The binder covered a surface of a bacterial NUDIX domain-containing protein where strands and loops expose aromatic and aliphatic side chains among lysines and glutamates. It was a 71-residue minibinder that met this surface with an extended N-terminal loop and two helices. Every structure and outcome described here was computed, and none was measured.

Target sequence: MSYSNYKKKEPKNSTEQVSAGILVYRVNKKNKQIEVLLVHPGGPYWQNKDLKAWHIPKGGVVKGEDYLITAIREFEEETGLNLTKNDIKKLKYLYRVRSKGGKIVHIYFLNKDFKKDKFGTSKEYIEIEWPPSSGIKKIYPENDKVEYTDLETAKDKIIPYQLPALIRLEKLLKGET

Starting binder sequence: QKIKTLSLDDYDDEDMLEAFMDIFKAYLKERLGSSGGSSGSEALEEFMKDLKRQFPDDDELIDRLFRRLLQ

Computed backbone of the complex, before any changes:
Amino acid sequence: MSYSNYKKKEPKNSTEQVSAGILVYRVNKKNKQIEVLLVHPGGPYWQNKDLKAWHIPKGGVVKGEDYLITAIREFEEETGLNLTKNDIKKLKYLYRVRSKGGKIVHIYFLNKDFKKDKFGTSKEYIEIEWPPSSGIKKIYPENDKVEYTDLETAKDKIIPYQLPALIRLEKLLKGET
Amino acid sequence: QKIKTLSLDDYDDEDMLEAFMDIFKAYLKERLGSSGGSSGSEALEEFMKDLKRQFPDDDELIDRLFRRLLQ
């Protein structure tokens, strides 16, 4: 009781939360640039924010769940894409990053060219009272866009705490050439 | 289908402050422009209350952001 569950009873915004996610990349066949797959948060608070708003698909690790299993589940839920057994075998650990609130995100990576017609929106939704103080509740997808973005542009668009994962990927890929 | 609690944990204070201020300015303009408008202080408190209702896990963060505004 006191050691495993006390963190779920801590004040919200605890620094001990753990998440896992997957950074998918591809090499664009026309221009040979590295592109990364990011998602954009849904809802009116972010609808007009492009810079410092996109993120690597990720989600919270549930008790007893392996980080890789969490990363796969959350990737599929947030993008609408499916990973094959071959894709899963190719997943490798990339890096871990820490949010401003202290959340640890373990990030795996995969080289895969998903076709745009397979992109979905998040299977998860948020409920927001909009406009503020209106009494009107509206439903939005948790993430409203899924896009490949060239790596240099992605560095400007990604939420800042995740930027080191993009830099780690870039170093890894350039060092392998 | 599956409804989640909103969370602000992923965002830098500056980015969140920018997003909230744009919305708050529109909210304040509507409130002060109506014949029954509140003072700016009252409008801010109401907006913070609404934010805490929308982001129930982020009370301390919301308080911190608005303390920075009042400096």
């Amino acid at each position: 009781m006191s050691y495993s569950n006390y963190k779920k009873k801590e004040p919200k915004n605890s620094t001990e939360q753990v998440s896992a996610g997957i950074l998918v990349y591809r090499v664009n066949k026309k221009n040979k640039q590295i592109e990364v797959l990011l998602v954009h948060p849904g809802g009116p608070y972010w609808q007009n924010k492009d810079l410092k708003a996109w993120h690597i698909p990720k989600g919270g690790v549930v008790k007893g769940e392996d980080y890789l299993i969490t990363a796969i589940r959350e990737f599929e839920e947030e993008t609408g894409l499916n990973l094959t057994k071959n894709d899963i075998k190719k997943l490798k650990y990339l890096y871990r990053v820490r949010s401003k609130g202290g959340k640890i995100v373990h990030i795996y990576f995969l080289n895969k060219d998903f076709k745009k017609d397979k992109f979905g929106t998040s299977k998860e939704y948020i409920e927001i009272e909009w406009p503020p103080s209106s009494g009107i509740k509206k439903i939005y997808p948790e993430n409203d866009k899924v896009e490949y973005t060239d790596l240099e542009t992605a560095k400007d668009k990604i939420i800042p705490y995740q930027l080191p994962a993009l830099i780690r990927l870039e170093k890894l890929l350039k060092g392998e050439t | 289908q599956k409804i989640k609690t909103l969370s602000l944990d992923d965002y830098d204070d500056e980015d969140m402050l920018e997003a909230f201020m744009d919305i708050f300015k529109a909210y304040l303009k509507e409130r002060l422009g109506s014949s029954g408008g509140s003072s700016g202080s009252e409008a801010l408190e109401e907006f913070m209350k609404d934010l805490k209702r929308q982001f129930p896990d982020d009370d301390e963060l919301i308080d911190r952001l608005f303390r920075r505004l009042l400096q």

In the starting model, the binder's loop ran along target residues Glu124 to Ile128, then crossed toward Lys58, Lys103 and Tyr161. Its helices lay against the target's Tyr45, Lys49 and the stretch from Glu129 to Ser133. Each variant was made from the baseline, the best design up to that point, and compared with it.

Mutating the binder's Asp10 to Lys ranked lower. The aspartate had formed salt bridges with target Lys58 and Lys103, hydrogen-bonded to Tyr161 and touched Ile159. The variant could not be placed reliably on the target, probably because a positive charge now faced lysines that had been paired with a negative one.

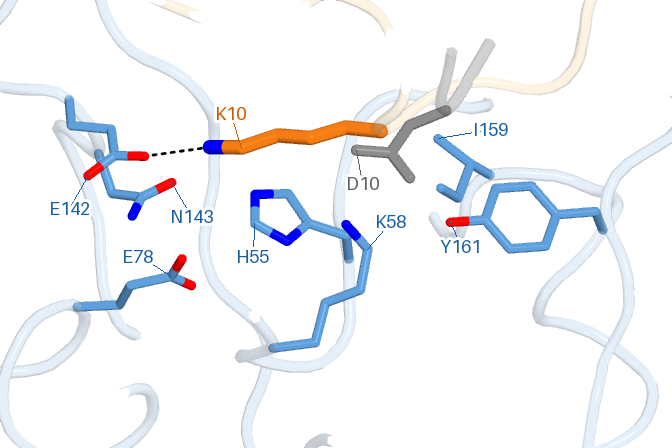
Asp10 to Lys near target Lys58, Ile159 and Tyr161, with the old side chain gray, the new one orange and target residues blue. Only one of the repeated predictions is pictured each time, with dashes for its possible hydrogen bonds; only those that persist from model to model count as bonds in the text.

A variant combining Gln1 to Arg, Gln54 to Met and Pro56 to Gly ranked worse and gave no dependable model of the complex. Gln1 had rested on target Tyr125, while Gln54 had contacted Ile128 and hydrogen-bonded to the backbone of Glu129. Pro56 had no consistent partner. Methionine cannot replace an amide's hydrogen bonding, but this variant did not separate the mutations.

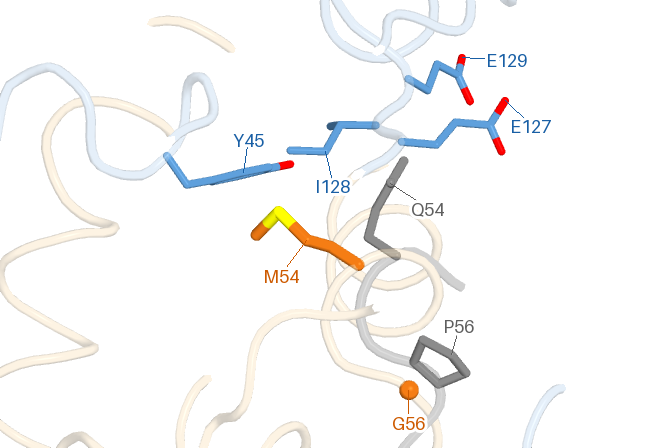
Gln54 to Met and Pro56 to Gly, with target Tyr45, Ile128 and Glu129.

Ile23 to Met, in the first helix, ranked about the same and was not kept. Isoleucine had touched target Tyr45 and Trp130, whereas methionine reached only Tyr45. Nearby salt bridges to the target's Lys49 and Lys52 rearranged, and binder Tyr11 lost contact with target Trp46. Either hydrophobic side chain seemed adequate here.

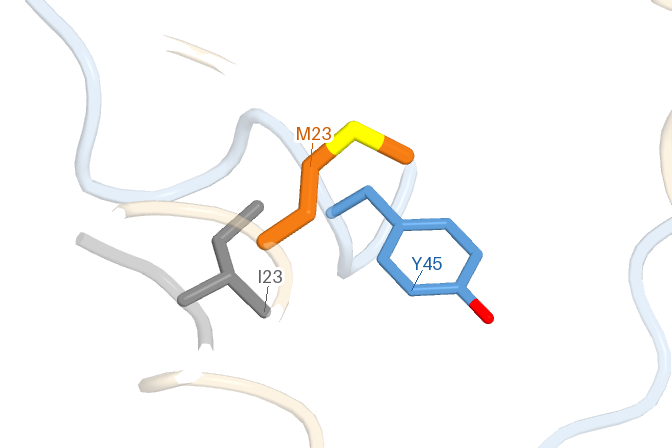
Ile23 to Met beside target Tyr45, with the old binder laid onto the new pose.

Together, Leu8 to Asn, Phe47 to Gln and Phe55 to Leu ranked lower, leaving the binder's position uncertain. Leu8 had lain against target Trp46, Phe55 against Tyr45 and Trp46, and Phe47 had only grazed Pro132. Less hydrophobic cover for the target's aromatic rings was a plausible cause, though no single mutation could be blamed.

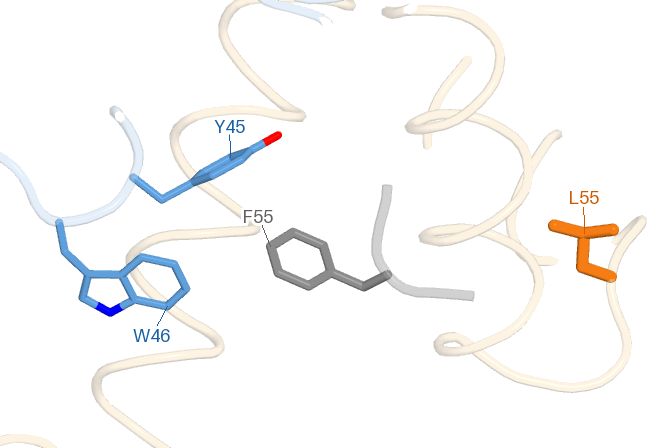
Phe55 to Leu near target Tyr45 and Trp46, with the variant laid onto the earlier pose.

The combination of Gln1 to Glu, Asp9 to Glu and Asp10 to Lys ranked worse, again without a trustworthy pose. Asp9 had hydrogen-bonded to target Ser99 and paired with Lys103, and Gln1 had touched Tyr125. Since Lys10 had already lowered the ranking alone, little could be learned about the glutamates except that they did not rescue it.

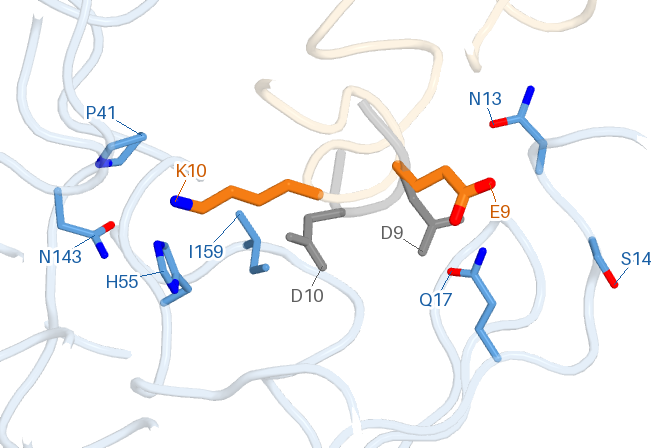
Asp10 to Lys and Asp9 to Glu, laid onto the earlier pose, with target Pro41, His55, Asn143 and Ile159.

Phe47 to Tyr, in the second helix, left the ranking essentially unchanged. The tyrosine sat more fully against target Pro132, as aromatic rings often do with proline, but binder Phe55 lost its contact with target Trp46. The baseline kept phenylalanine.

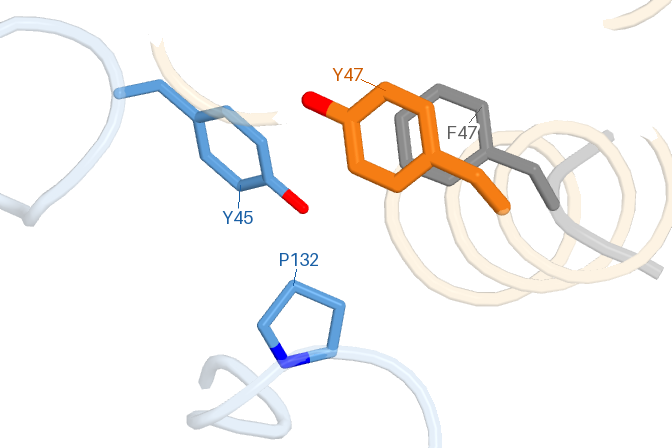
Phe47 to Tyr, with target Tyr45 and Pro132.

With Asp10 changed to Tyr, the design ranked lower and had no reliable placement. Tyrosine is bulky and neutral, so it could not reproduce the salt bridges to target Lys58 and Lys103. Taken with the lysine result, this suggested that the site wanted a compact acid, and that merely avoiding positive charge was not enough.

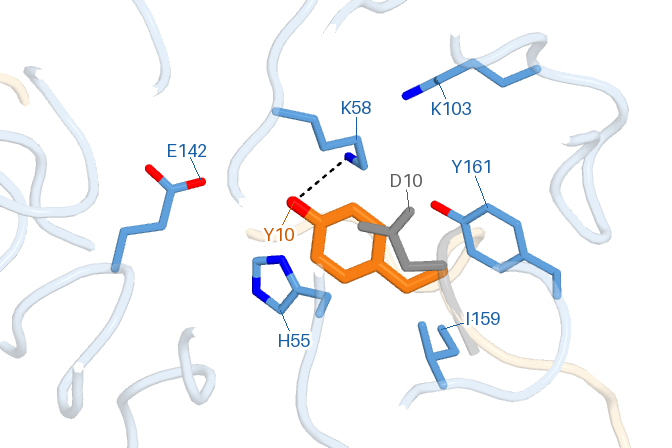
Asp10 to Tyr among target Lys58, Lys103, Ile159 and Tyr161.

On its own, Gln54 to Met ranked worse, and the complex could not be modelled with confidence. Methionine could in principle still cover target Ile128, but it lacks the amide with which glutamine bonded to the Glu129 backbone. That loss may also have accounted for the earlier combination containing Met54.

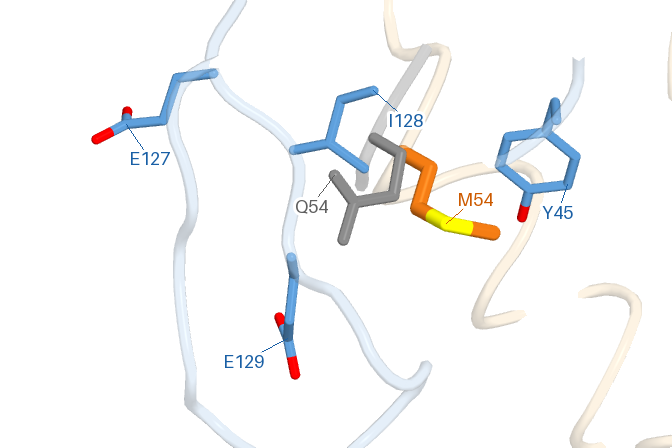
Gln54 to Met beside target Tyr45, Ile128 and Glu129.

Shortening Gln54 to Asn ranked higher and gave a new baseline. Asparagine retained the contact with target Ile128 and the hydrogen bond to the Glu129 backbone, and it also touched and hydrogen-bonded to Tyr45. Binder Asp50 came to rest against target Pro132. The shorter amide appeared better placed to link Tyr45 with the neighbouring strand.

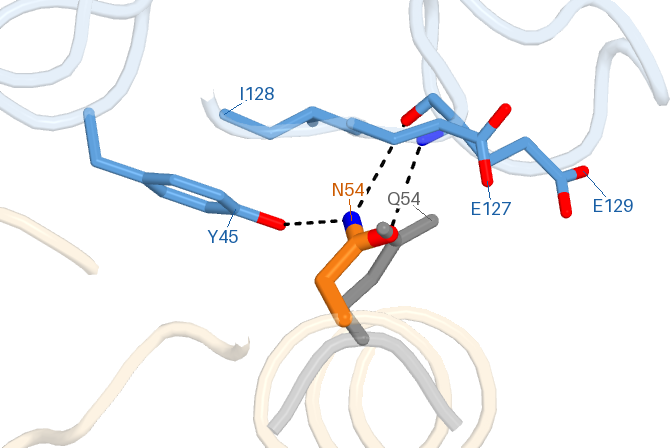
Gln54 to Asn beside target Tyr45, Ile128 and Glu129.

Replacing Tyr11 with Leu ranked far lower, with no credible pose. In the binder's loop, the tyrosine had lain against target Trp46 and Ile159. Leucine is hydrophobic too, so the result pointed to a need for the ring's reach and flat face, or for its hydroxyl.

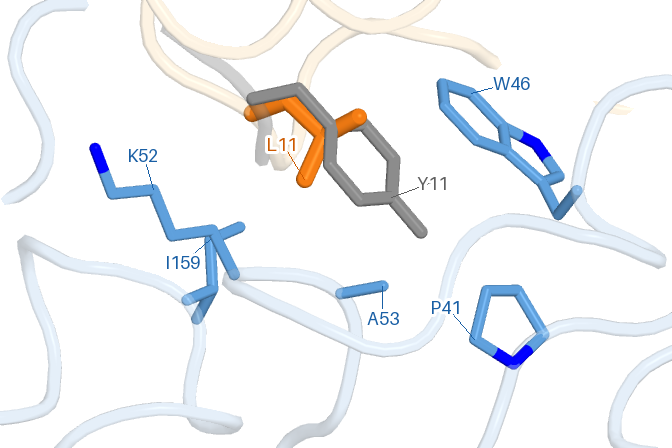
Tyr11 to Leu near target Pro41, Trp46 and Ile159.

Ala19 to His ranked far higher and was carried forward alongside Asn54. Alanine had scarcely reached target Tyr45 and Lys49, whereas histidine hydrogen-bonded to the Tyr45 backbone and lay along Lys49. Binder Met16 also met Lys49, and Leu8 and Asp13 engaged target Lys100, while hydrogen bonds to Ser133 were lost. A larger polar ring seemed to fill unused space and help seat the first helix.

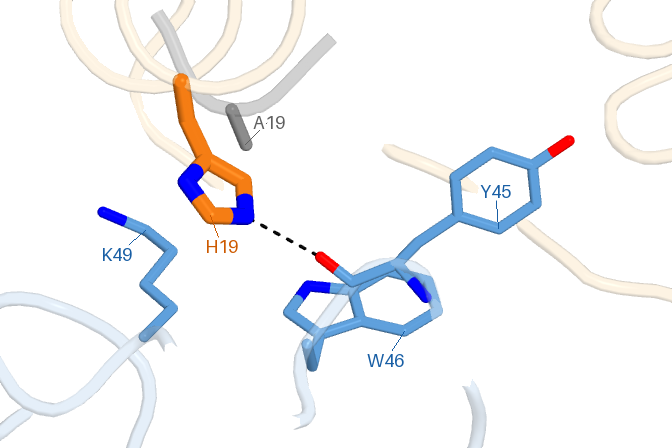
Ala19 to His, with target Tyr45, Trp46 and Lys49.

Changing Leu6 to Trp, Asp9 to Thr and Phe47 to Ser ranked far worse. The tryptophan reached target Pro41, His55, Glu142 and Asn143 but gave up Ile128. Thr9 lacked the aspartate's hydrogen bonds to Ser99 and Gly101 and its salt bridge with Lys103, and Ser47 had no steady partner. Hydrogen bonds from binder Leu8 and Tyr11 to target Lys100 also disappeared. The tryptophan's wider reach did not offset the combined changes.

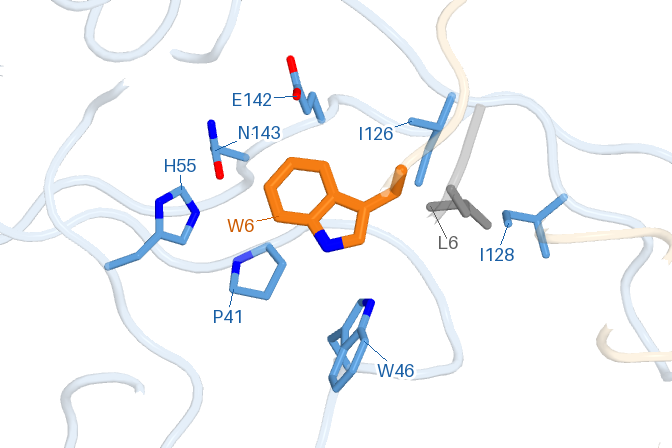
Leu6 to Trp among target Pro41, Trp46, His55, Ile126, Ile128 and Glu142.

Lys4 to Val, Leu8 to Asn and Asn54 to Phe together ranked far lower. Valine touched target Ile126 but lost the lysine's salt bridges with Glu124 and Glu142, along with its backbone pairing to Tyr125. Phe54 lay against Tyr45 and Ile128 without the hydrogen bond to Tyr45. Asn8 preserved the backbone-mediated bond to Lys100, leaving the lost polar interactions at positions 4 and 54 as the likelier causes.

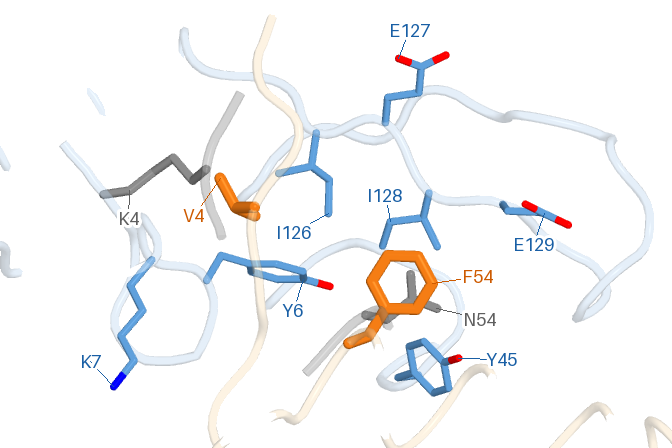
Lys4 to Val and Asn54 to Phe, with target Tyr45, Ile126, Ile128 and Glu129.

The variant with Ile3 to Tyr, Phe20 to Leu and Asp50 to Thr ranked better, and all three entered the baseline. Tyr3 kept target Tyr125 and Ile139 and extended onto Ile126 and Glu127, while Leu20 still covered Tyr45. Thr50 removed a negative charge close to target Glu129 and kept the hydrogen bond to the Ser133 backbone. Binder Tyr11 gained a hydrogen bond to target Trp46, although Asp9 lost its salt bridge with Lys103. Broader packing and reduced repulsion were both plausible contributors, but neither was tested alone.

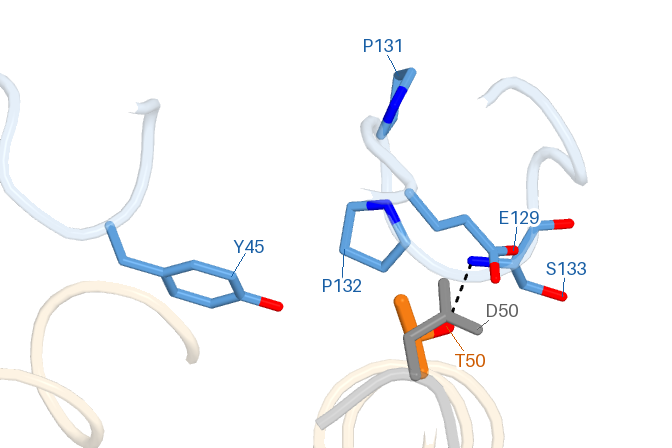
Asp50 to Thr near target Glu129, Pro132 and Ser133.

Mutating Tyr3 to Trp, Lys4 to Glu and Asp10 to Leu ranked lower. The pose shifted, bringing Trp3 against target Lys8 and Pro11, and Glu4 faintly against Lys9 and Lys12. The salt bridge from position 4 to target Glu142 was gone, and Leu10 retained only contact with Tyr161. Losing charge complementarity at both places may have let the loop slide.

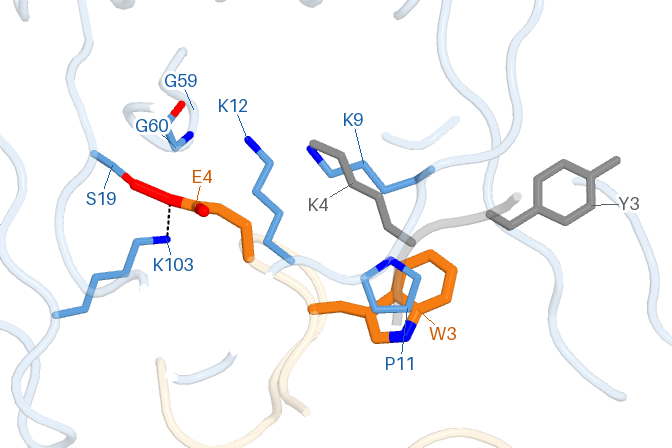
Lys4 to Glu and Tyr3 to Trp near target Lys9, Pro11 and Lys12, with the old binder laid onto the new pose.

A variant carrying Asp15 to Leu, Leu20 back to Phe and Phe47 to Gln ranked worse. Leu15 reached target Ile159 and Pro160 but gave up the salt bridge with Lys49. Phe20 added contact with Trp46, and Gln47 still touched Pro132. Binder Asp9 rearranged its bonds around target Ser99 and Lys103, and Leu8 lost its bond to Lys100. With gains and losses so mixed, the contacts gave no clear explanation.

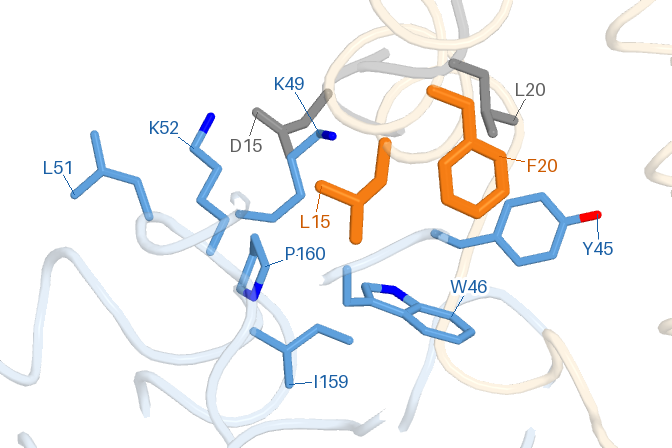
Asp15 to Leu and Leu20 to Phe, with target Tyr45, Trp46, Lys49, Ile159 and Pro160.

Asp10 to Ser, Asp12 to Glu and Arg53 to Leu, made together, ranked lower. Ser10 touched target Tyr161 but lost the hydrogen bond to it and the salt bridges with Lys58 and Lys103. Glu12 stayed against Pro160, and Leu53 contacted Glu129 without the arginine's charge pairing. The result fitted the other replacements of Asp10, though the missing arginine could also have mattered.

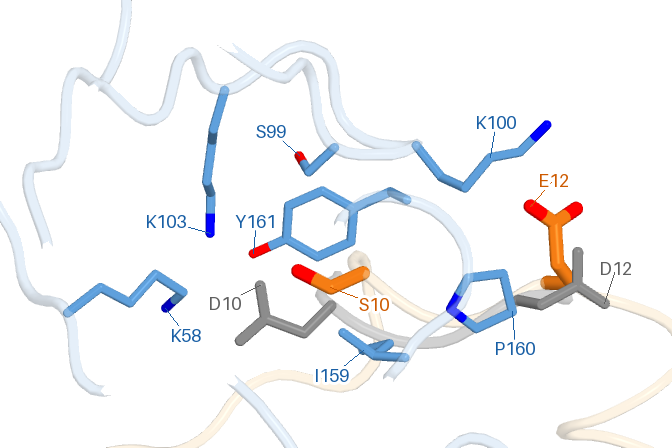
Asp10 to Ser and Asp12 to Glu, with target Lys58, Lys103, Pro160 and Tyr161.

The best design overall carried Ile3 to Tyr, Ala19 to His, Phe20 to Leu, Asp50 to Thr and Gln54 to Asn. It ranked far higher than the starting binder, and its interface was predicted with confidence.

Final binder sequence: QKYKTLSLDDYDDEDMLEHLMDIFKAYLKERLGSSGGSSGSEALEEFMKTLKRNFPDDDELIDRLFRRLLQ

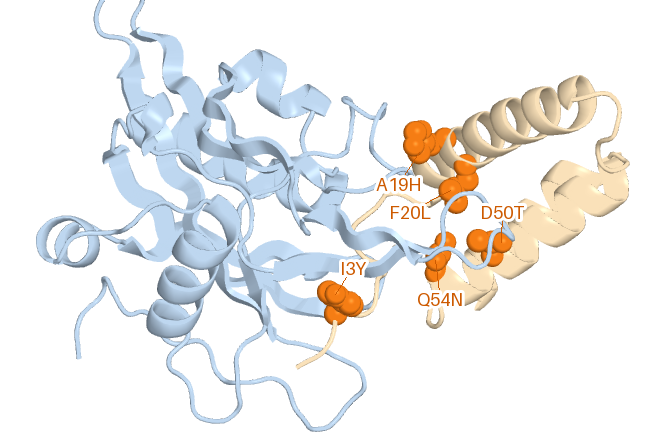
The final complex, with the target pale blue, the binder pale orange and side chains that differ from the start as orange spheres.

The predictions favored a binder that met this target's hydrophobic patches with well-placed polar groups as well as packing. The clearest evidence came from single mutations. Binder position 10 needed aspartate facing target Lys58, Lys103 and Tyr161, and position 11 preferred tyrosine to leucine against Trp46 and Ile159. Position 19 favored histidine, reaching the target's Tyr45 backbone, and position 54 favored a short amide between Tyr45 and the Glu129 backbone.

Evidence from combined mutations was less certain. It supported binder Tyr3 over the target's Tyr125 strand, Lys4 near Glu142, Asp9 beside Ser99 and a neutral Thr50 next to Glu129. Hydrophobic side chains at binder positions 20, 23, 51 and 55 surrounded target Tyr45, and positions 23 and 47 tolerated conservative changes. The predictions argued against removing the charge at position 10, shrinking the ring at position 11, making position 54 hydrophobic, or giving up salt bridges and hydrogen bonds for extra nonpolar contact.